Antibody Fv design against a FeoA family protein

The target was a FeoA family protein from Desulfovibrionaceae: MSLHKTLSSVGSGQTAFVIAIDADNKAKIRLESMGIIPGIEVDVLNNASGPLIVSVGEGRIMVERRVAKRVLVA

The starting Fv, with heavy (H:) and light (L:) chains each numbered sequentially, was: VH: QVQLVQSGAEVKKPGASVKVSCKAFGYTFTDYNIHWVRQAPGQGLEWVGWIKPSSGNTNYAQKFQGRVTMTRDTSISTAYMELSRLRSDDTAVYYCARGASRSPWLTIWGQGTMVTVSS VL: DIQMTQSPSSVSASVGDRVTIACRASESIYSILNWYQQRPGKAPQLLIYAADYLQSGVPSRFSGSGSGTDFTLTINSLQPEDFATYYCQQAYISTYTFGGGTKLEIK

This is the structural model for those sequences.
């Protein structure tokens, strides 16, 4: 059983470490194209009611909440 | 174009120290961690530690705590690894390698520096 | 530190064979496991990252699988250039340990 939180629950101004992607292969490839893969640190810049705004490396990207719920973090 | 170039081979006596350099080319040095990995002759790879060039923060394998120091000079895009109180079983090729700033995979490797410790 | 155990330590195989190499972590590393190939006298080269992502330029005959503590590298039709030593590497939470390696030799 996984007790890990997801990217969707990480507060604004906090950093998350991606530990797994709980999604099918198509979704994993899509997330990889955005720079989100196991072993990456992600800074959450904004997490309110809409999509998350995150920083991955030097890029800023928008992650839909339903997708962020499939990204397991520590 | 992206590459890491290391200093030349070293021969040392037990008890001495060695400092190996790793100069980065073709990318923004401060964006990526530099890892050090060694390989004794005929043996496997052994992770020594990493340095984050932007901050100077380091993380060392427990085996090397107290004997290794990793530094960098951002003005010349160069990382350094110093290993002290050398023993004969420190004889190895020492590699530097680049990981992404927030990811652990090592895509670019230096050519290696042979360090020989003999009495 | 997390210990990584590879098996077998060596394997003999022929061109065209299917080979699997196992890697086991002493505690869960989730999917944060990489595979490297090293030819004699050369620096290692990345093959697989994050358990099952194929590095750019690596032939599709290479694949990775596993999560948690047990991982496998598979080569589906050995080519002459695949005879090398293979290392797994965990990179969970800022520590990085390699497995002992698996030498793949021509039969």
């Amino acid at each position: 059983m996984s007790l890990h939180k997801t990217l969707s629950s990480v507060g604004s101004g906090q950093t998350a470490f991606v530990i797994a992607i709980d999604a099918d292969n198509k979704a994993k490839i899509r997330l990889e194209s955005m720079g989100i893969i196991p072993g990456i640190e992600v800074d959450v810049l904004n997490n309110a009611s809409g999509p998350l705004i995150v920083s991955v490396g030097e890029g800023r990207i928008m992650v839909e909440r339903r997708v962020a719920k499939r990204v397991l973090v520590a | 174009q992206v590459q890491l170039v290391q200093s030349g081979a070293e021969v040392k006596k037990p008890g001495a120290s060695v400092k190996v350099s790793c100069k980065a080319f073709g990318y923004t040095f401060t964006d990526y961690n530099i890892h050090w990995v060694r390989q004794a002759p005929g043996q496997g790879l052994e992770w020594v530690g990493w340095i984050k060039p932007s901050s100077g923060n380091t993380n060392y394998a427990q085996k090397f705590q107290g004997r290794v120091t990793m530094t960098r000079d951002t003005s010349i895009s160069t990382a350094y690894m110093e290993l002290s109180r050398l023993r004969s079983d420190d004889t190895a090729v020492y590699y530097c390698a680049r990981g992404a700033s927030r990811s652990p995979w090592l895509t670019i490797w230096g050519q290696g520096t042979m360090v020989t410790v003999s009495s | 530190d997390i210990q990584m155990t590879q098996s077998p330590s060596s394997v003999s195989a022929s061109v065209g064979d299917r080979v699997t190499i196992a890697c086991r972590a002493s505690e869960s590393i989730y999917s944060i496991l990489n595979w490297y190939q090293q030819r004699p006298g050369k620096a290692p080269q990345l093959l697989i990252y994050a358990a099952d992502y194929l590095q750019s330029g690596v032939p599709s005959r290479f694949s990775g699988s596993g999560s948690g503590t047990d991982f496998t590298l598979t080569i589906n039709s050995l080519q002459p250039e695949d005879f090398a030593t293979y290392y797994c590497q965990q990179a969970y939470i800022s520590t990085y340990t390699f497995g002992g390696g698996t030498k793949l030799e021509i039969k």

All structures and outcomes here were computed predictions, and none was checked by experiment.

The first mutant combined H:arginine 102 to alanine with L:tyrosine 49 to asparagine, and it ranked worse than the starting design. H:Arg102, in CDR-H3, had lain against target Glu41, shared a backbone hydrogen bond with it and formed a salt bridge with target Asp43. The framework residue L:Tyr49 had hydrogen-bonded to target Glu32 and touched target Ile37. The mutant could not be placed reliably on the target, so its contacts were unknown, and neither replacement could be blamed alone. The starting design remained the incumbent.

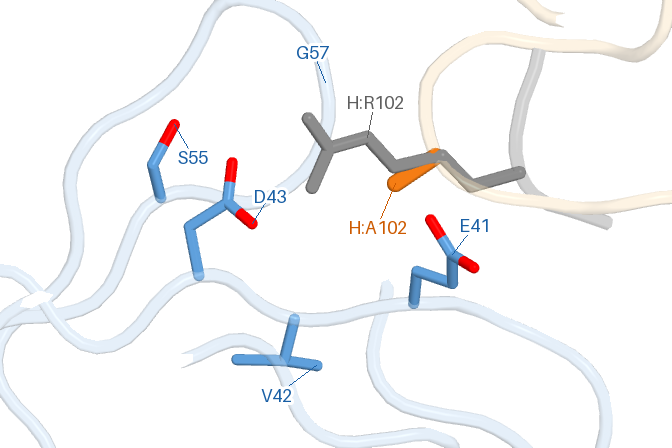
H:arginine 102 to alanine near target Glu41 and Asp43, with the old side chain in gray, the new one in orange and target residues in blue. The close-ups each come from a single predicted structure, whose polar contacts are dashed; some don't hold up in repeat predictions, and the text doesn't count them.

Changing L:tyrosine 30 to asparagine in CDR-L1 left predicted affinity about level, and the incumbent stayed. The tyrosine had rested on target His4 and Ile19 and hydrogen-bonded to the histidine, whereas asparagine kept only Ile19. Elsewhere, light-chain contacts with target Pro38 and Glu32 thinned, while the gains included a salt bridge from H:Lys52 to target Glu41. These shifts may have offset one another.

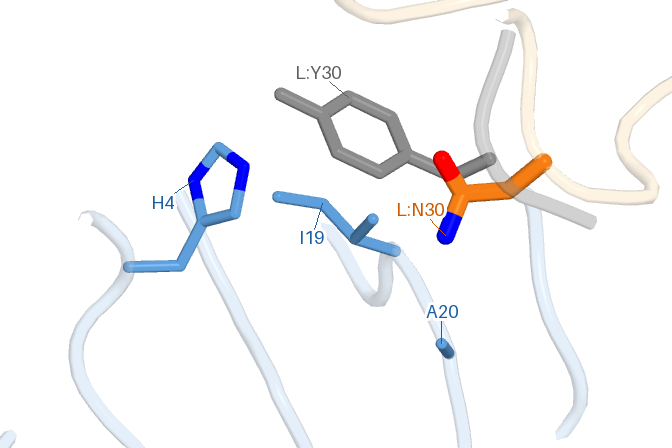
L:tyrosine 30 to asparagine, with target His4, Ile19 and Ala20.

The replacement of H:proline 104 to threonine in CDR-H3 was predicted to stabilize the complex, and this mutant became the incumbent. Proline had simply leaned on target Gly39. Threonine kept that contact, reached target Phe17 and made a backbone-to-backbone hydrogen bond with Gly39, against which the neighboring H:Trp105 also settled. Proline has no amide hydrogen and restricts the backbone, so removing it plausibly let the loop pair with the target's main chain.

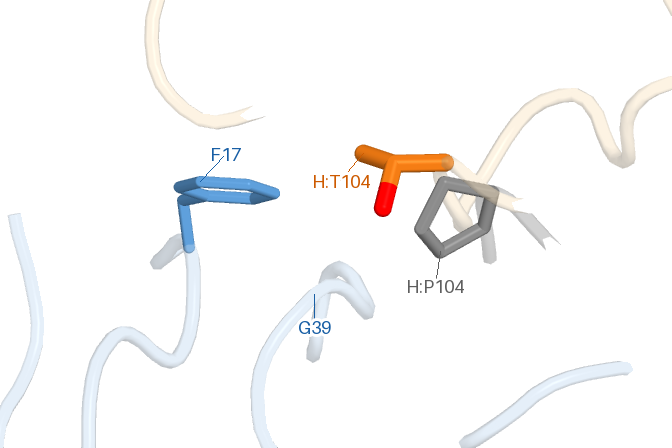
H:proline 104 to threonine, with target Phe17 and Gly39.

Together, H:arginine 102 to glycine and H:serine 103 to threonine were computed to be unfavorable and were dropped. The arginine had engaged target Glu41 and Asp43, while the serine had only grazed target Gly39 and Ile40. No dependable binding mode emerged for the mutant. Losing the charged side chain and loosening the loop with glycine could have been responsible, but the threonine's share was unknown.

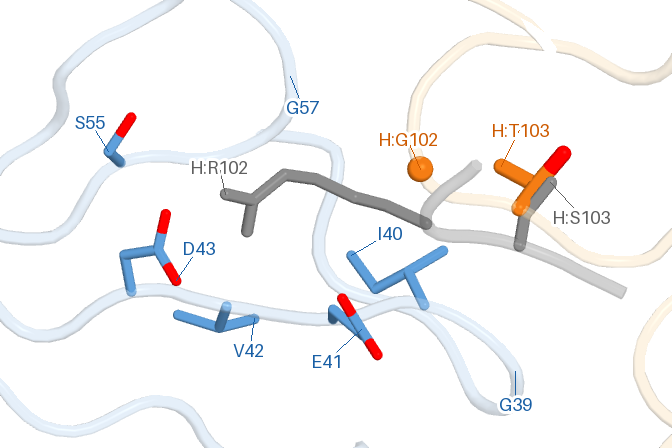
H:arginine 102 to glycine and H:serine 103 to threonine, near target Gly39, Ile40, Glu41 and Asp43.

With H:threonine 104 to glutamine, predicted affinity fell, so threonine was retained. Glutamine made no lasting contact with the target, giving up Phe17, Gly39 and the backbone hydrogen bond. H:Arg102 also stopped packing against target Glu41, and H:Trp105 left target Gly39. Glutamine has an amide hydrogen in its backbone too, which suggested that the position needed a compact side chain as well.

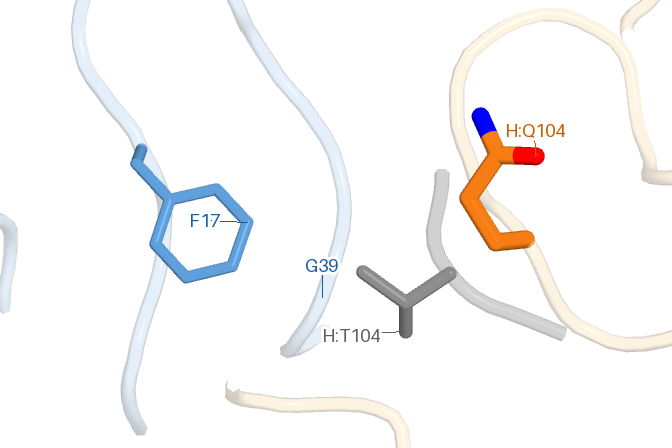
H:threonine 104 to glutamine, beside target Phe17 and Gly39.

The mutant carrying H:alanine 100 to glycine ranked about the same as the incumbent and was not kept. Neither residue at this CDR-H3 position held a steady contact with the target, so the methyl group appeared to matter little.

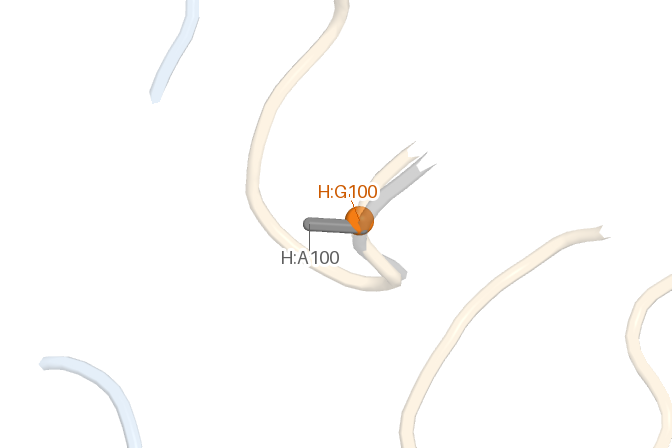
H:alanine 100 to glycine, with no target residue near enough to be drawn.

Changing L:isoleucine 32 to valine in CDR-L1 raised predicted affinity and gave a new incumbent. Isoleucine had touched target Ile19, Pro38 and Gly39, whereas valine, one carbon smaller, sat against target Phe17 and Ile19. The shorter branched side chain may have fitted this hydrophobic patch more comfortably. The gain came even though L:Tyr49 lost its hydrogen bond to target Glu32.

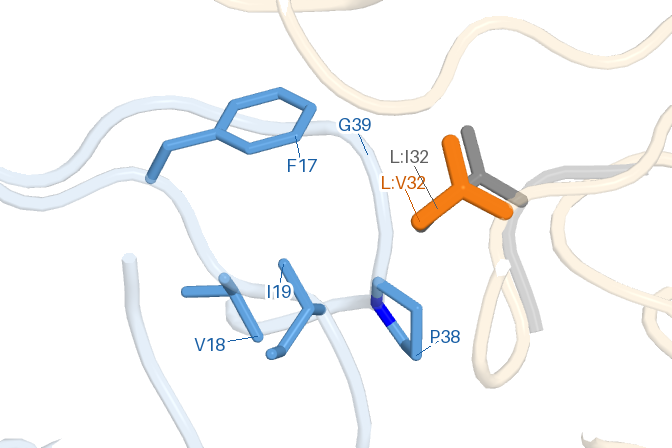
L:isoleucine 32 to valine, among target Phe17, Ile19, Pro38 and Gly39.

Pairing L:alanine 50 to phenylalanine with L:aspartate 52 to tyrosine was predicted to destabilize the complex severely, and the incumbent stood. In CDR-L2, the alanine had fitted against target Pro38 and the aspartate had formed a salt bridge with target Lys28. The mutant's position on the target was too uncertain to yield contacts. Two aromatic rings may have been too bulky here, although their effects were not separated.

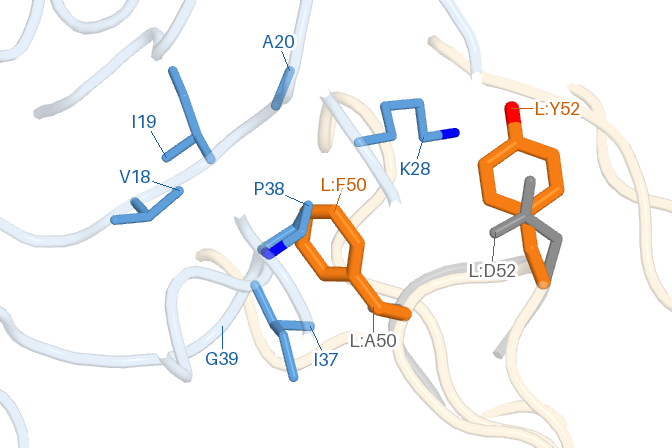
L:alanine 50 to phenylalanine and L:aspartate 52 to tyrosine, overlaid on the earlier design's pose near target Lys28, Ile37 and Pro38.

On its own, H:arginine 102 to glycine ranked worse and was discarded. Glycine preserved the backbone hydrogen bond with target Glu41 but lost the packing and additional hydrogen bonding there, along with the salt bridge to target Asp43. Main-chain pairing alone was apparently insufficient on this acidic strand.

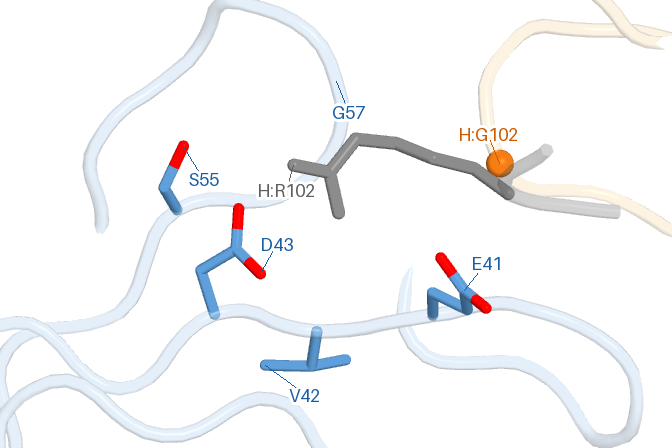
H:arginine 102 to glycine, with target Glu41, Val42 and Asp43.

L:aspartate 52 to glutamine and L:tyrosine 53 to isoleucine, made together, were computed to be roughly neutral and were not carried forward. Glutamine exchanged the salt bridge with target Lys28 for a hydrogen bond to target Glu32. Isoleucine kept the tyrosine's contacts with target Glu32 and Ile37 but did not reach Pro38. Elsewhere, L:Val32 gained target Gly39 and H:Trp105 lost target Ile40. The salt bridge and the ring thus seemed replaceable, at least in this combination.

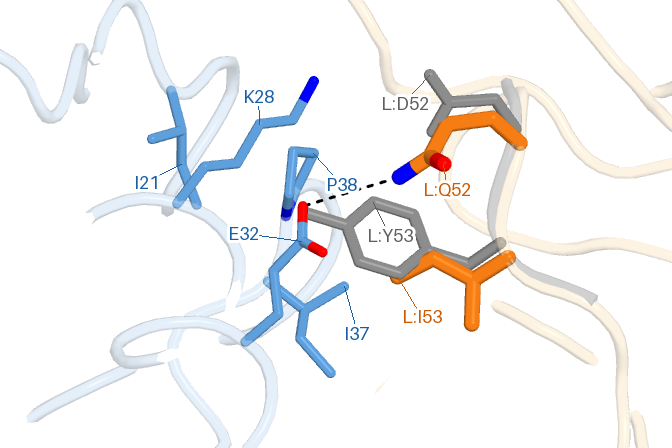
L:aspartate 52 to glutamine and L:tyrosine 53 to isoleucine, with target Lys28, Glu32, Ile37 and Pro38.

After the change of L:tyrosine 92 to serine in CDR-L3, predicted affinity fell sharply, and the tyrosine stayed. In the incumbent it had hydrogen-bonded to target His4 and pressed against target Ile19, while serine merely brushed target Phe17. H:Arg102 also lost a hydrogen bond to the backbone of target Glu41. Serine offered a hydroxyl too, but probably lacked the reach and nonpolar surface of the ring.

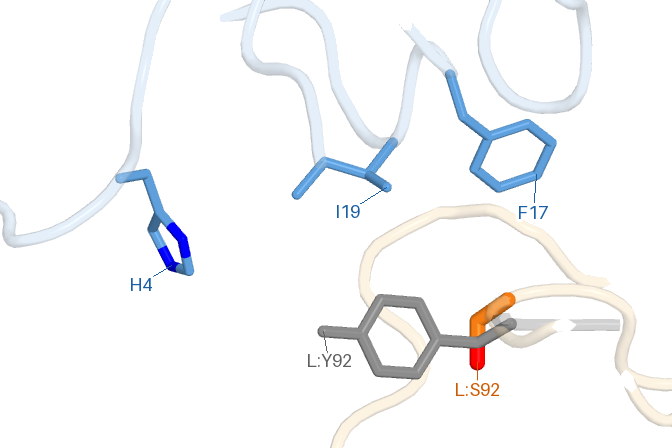
L:tyrosine 92 to serine, with target His4, Phe17 and Ile19.

H:arginine 102 to isoleucine was computed to be unfavorable, leaving the incumbent in place. Isoleucine still lay against target Glu41, but the hydrogen bonds and the salt bridge to target Asp43 were gone. Glycine had kept backbone pairing and isoleucine had kept packing, yet both fell short, which pointed to arginine's long, positively charged side chain as the missing feature.

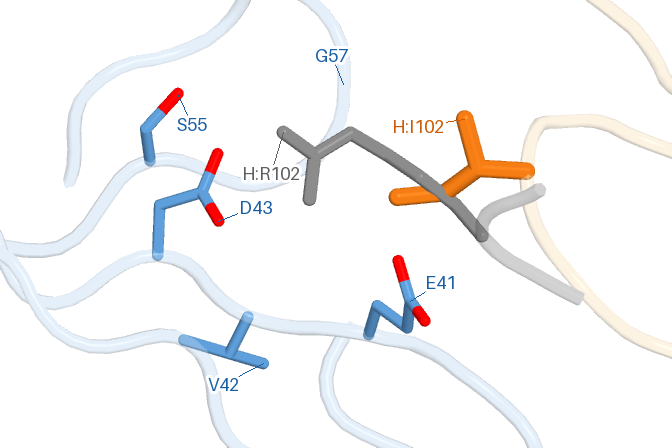
H:arginine 102 to isoleucine, near target Glu41 and Asp43.

The mutant with H:tryptophan 105 to histidine ranked worse and was set aside. Tryptophan had spread over target Ile37, Gly39 and Ile40, whereas histidine made only glancing contact with Ile37. H:Thr104 lost its packing against target Gly39, and new contacts from H:Arg102 to target Val56 and Gly57 did not make up the difference. The smaller, more polar ring presumably covered this nonpolar surface poorly.

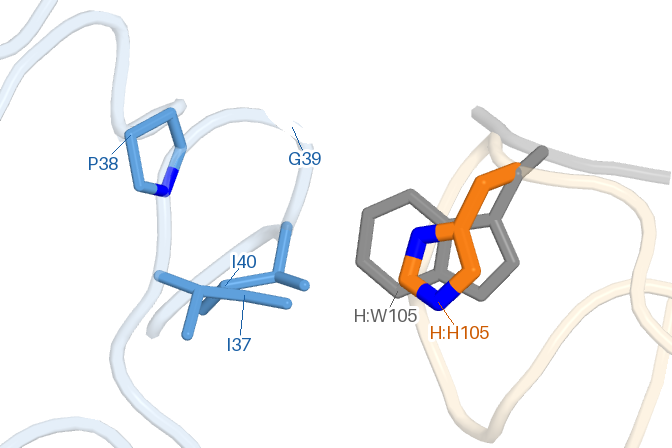
H:tryptophan 105 to histidine, with target Ile37, Pro38, Gly39 and Ile40.

When H:serine 54 to asparagine was combined with L:isoleucine 93 to serine, predicted affinity rose, and both entered the incumbent. Position H:54, in CDR-H2, had no persistent target contact before or after. In CDR-L3, L:Ile93 had skimmed target Phe17, and the serine lost even that. The contacts did not explain the gain, and neither replacement was tested alone.

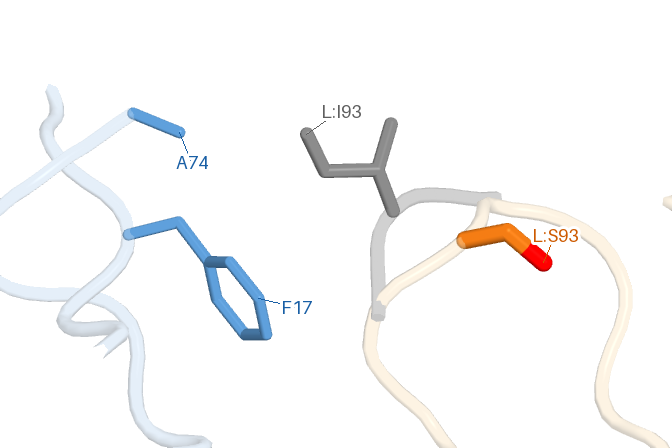
L:isoleucine 93 to serine, with target Phe17 and Ala74.

Changing H:tryptophan 105 to leucine was predicted to destabilize the complex strongly, so it was rejected. Leucine scarcely reached target Ile37 and gave up Gly39 and Ile40, while H:Thr104 lost a hydrogen bond to the backbone of target Gly39. Taken with the histidine result, this suggested that neither hydrophobicity nor aromaticity was enough without the breadth of the indole ring.

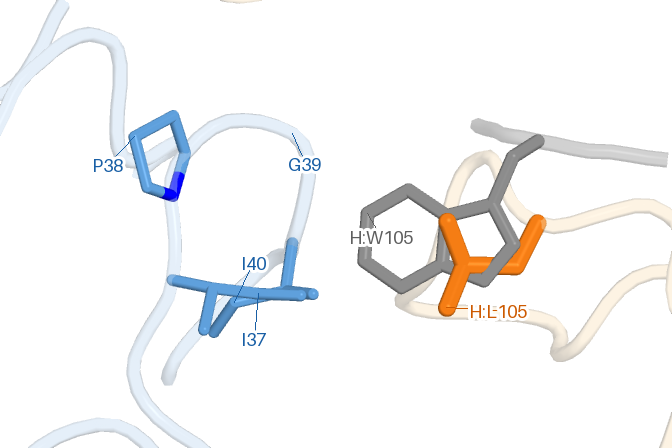
H:tryptophan 105 to leucine, beside target Ile37, Gly39 and Ile40.

H:aspartate 31 to asparagine, in CDR-H1, made no appreciable difference to the ranking, and the aspartate remained. It had sat near the like charge of target Glu58, and asparagine turned that encounter into a hydrogen bond. The chemistry looked more agreeable, but the site may have been too peripheral to count for much.

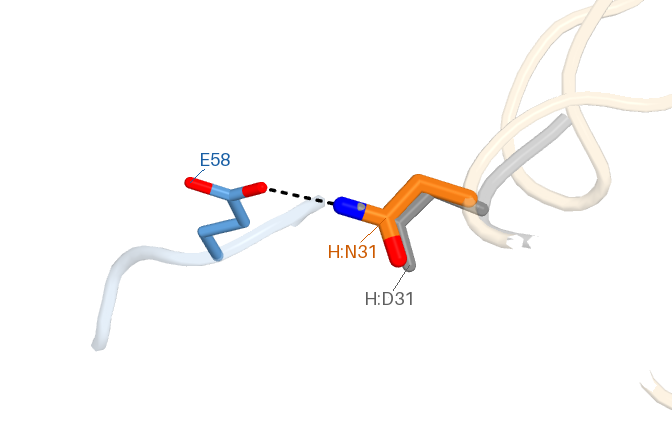
H:aspartate 31 to asparagine, with target Glu58.

The replacement of L:valine 32 to methionine was computed to be highly unfavorable and was not adopted. Methionine kept target Phe17 and Ile19 and added Pro38 and Gly39, but H:Thr104 lost its packing and a hydrogen bond at that same glycine. The longer side chain probably intruded on space that CDR-H3 needed. This fitted the earlier advantage of valine over isoleucine, and showed that extra contacts at one position could come at a neighbor's expense.

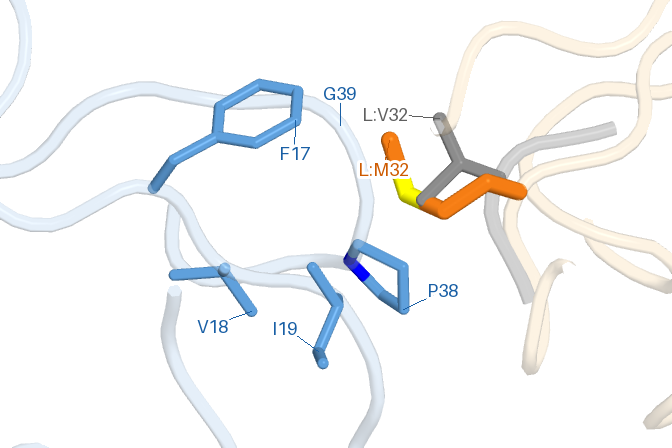
L:valine 32 to methionine, among target Phe17, Ile19, Pro38 and Gly39.

A mutant joining H:threonine 107 to aspartate with L:tyrosine 96 to tryptophan ranked better and became the incumbent. Neither position, in CDR-H3 and CDR-L3 respectively, touched the target consistently before or after. The only change in contacts was that H:Asp31 no longer lay close to target Glu58, an unlikely explanation given that removing this charge had been neutral. An indirect effect on loop shape was possible, but the cause and each replacement's share remained unknown.

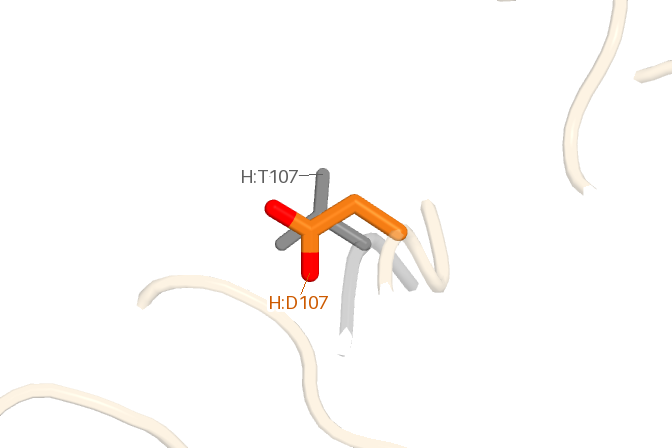
H:threonine 107 to aspartate, with no target residue close enough to be shown.

That incumbent was the best design overall, ranking far better than the start and having a confidently predicted interface: VH: QVQLVQSGAEVKKPGASVKVSCKAFGYTFTDYNIHWVRQAPGQGLEWVGWIKPNSGNTNYAQKFQGRVTMTRDTSISTAYMELSRLRSDDTAVYYCARGASRSTWLDIWGQGTMVTVSS VL: DIQMTQSPSSVSASVGDRVTIACRASESIYSVLNWYQQRPGKAPQLLIYAADYLQSGVPSRFSGSGSGTDFTLTINSLQPEDFATYYCQQAYSSTWTFGGGTKLEIK

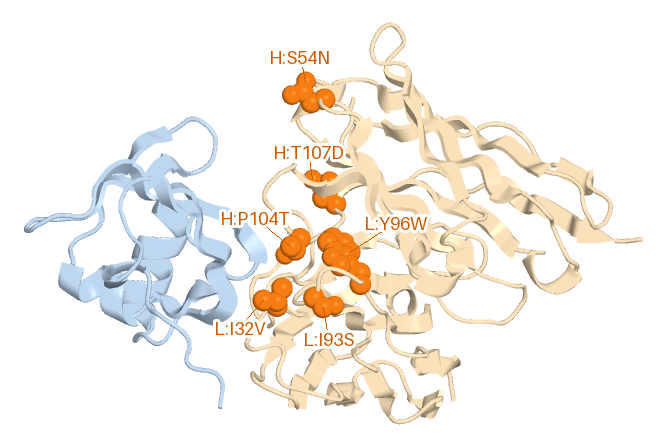
The whole final complex, with the target in pale blue, the binder in pale orange and side chains that differ from the start as orange spheres.

The design carried H:Asn54, H:Thr104, H:Asp107, L:Val32, L:Ser93 and L:Trp96. Only H:Thr104 and L:Val32 had been introduced singly. The others arrived in pairs and made no steady contact with the target.

The predictions favored a binder whose CDR-H3 ran along the target from Ile37 to Asp43. They preferred a long, positive arginine at H:102 facing target Glu41 and Asp43, a compact threonine at H:104 hydrogen-bonding to the backbone of target Gly39, and a broad tryptophan at H:105 covering target Ile37, Gly39 and Ile40. On the light chain, they favored a small branched valine at L:32 against target Phe17 and Ile19, and a tyrosine at L:92 reaching Ile19. Positions L:30 and H:31, and L:52 with L:53 as a pair, accepted some replacements without a predicted gain. The changes to avoid, by these predictions, were removing the arginine at H:102, shrinking H:105 or L:92, lengthening H:104 or L:32, and placing bulky rings at L:50 and L:52 together.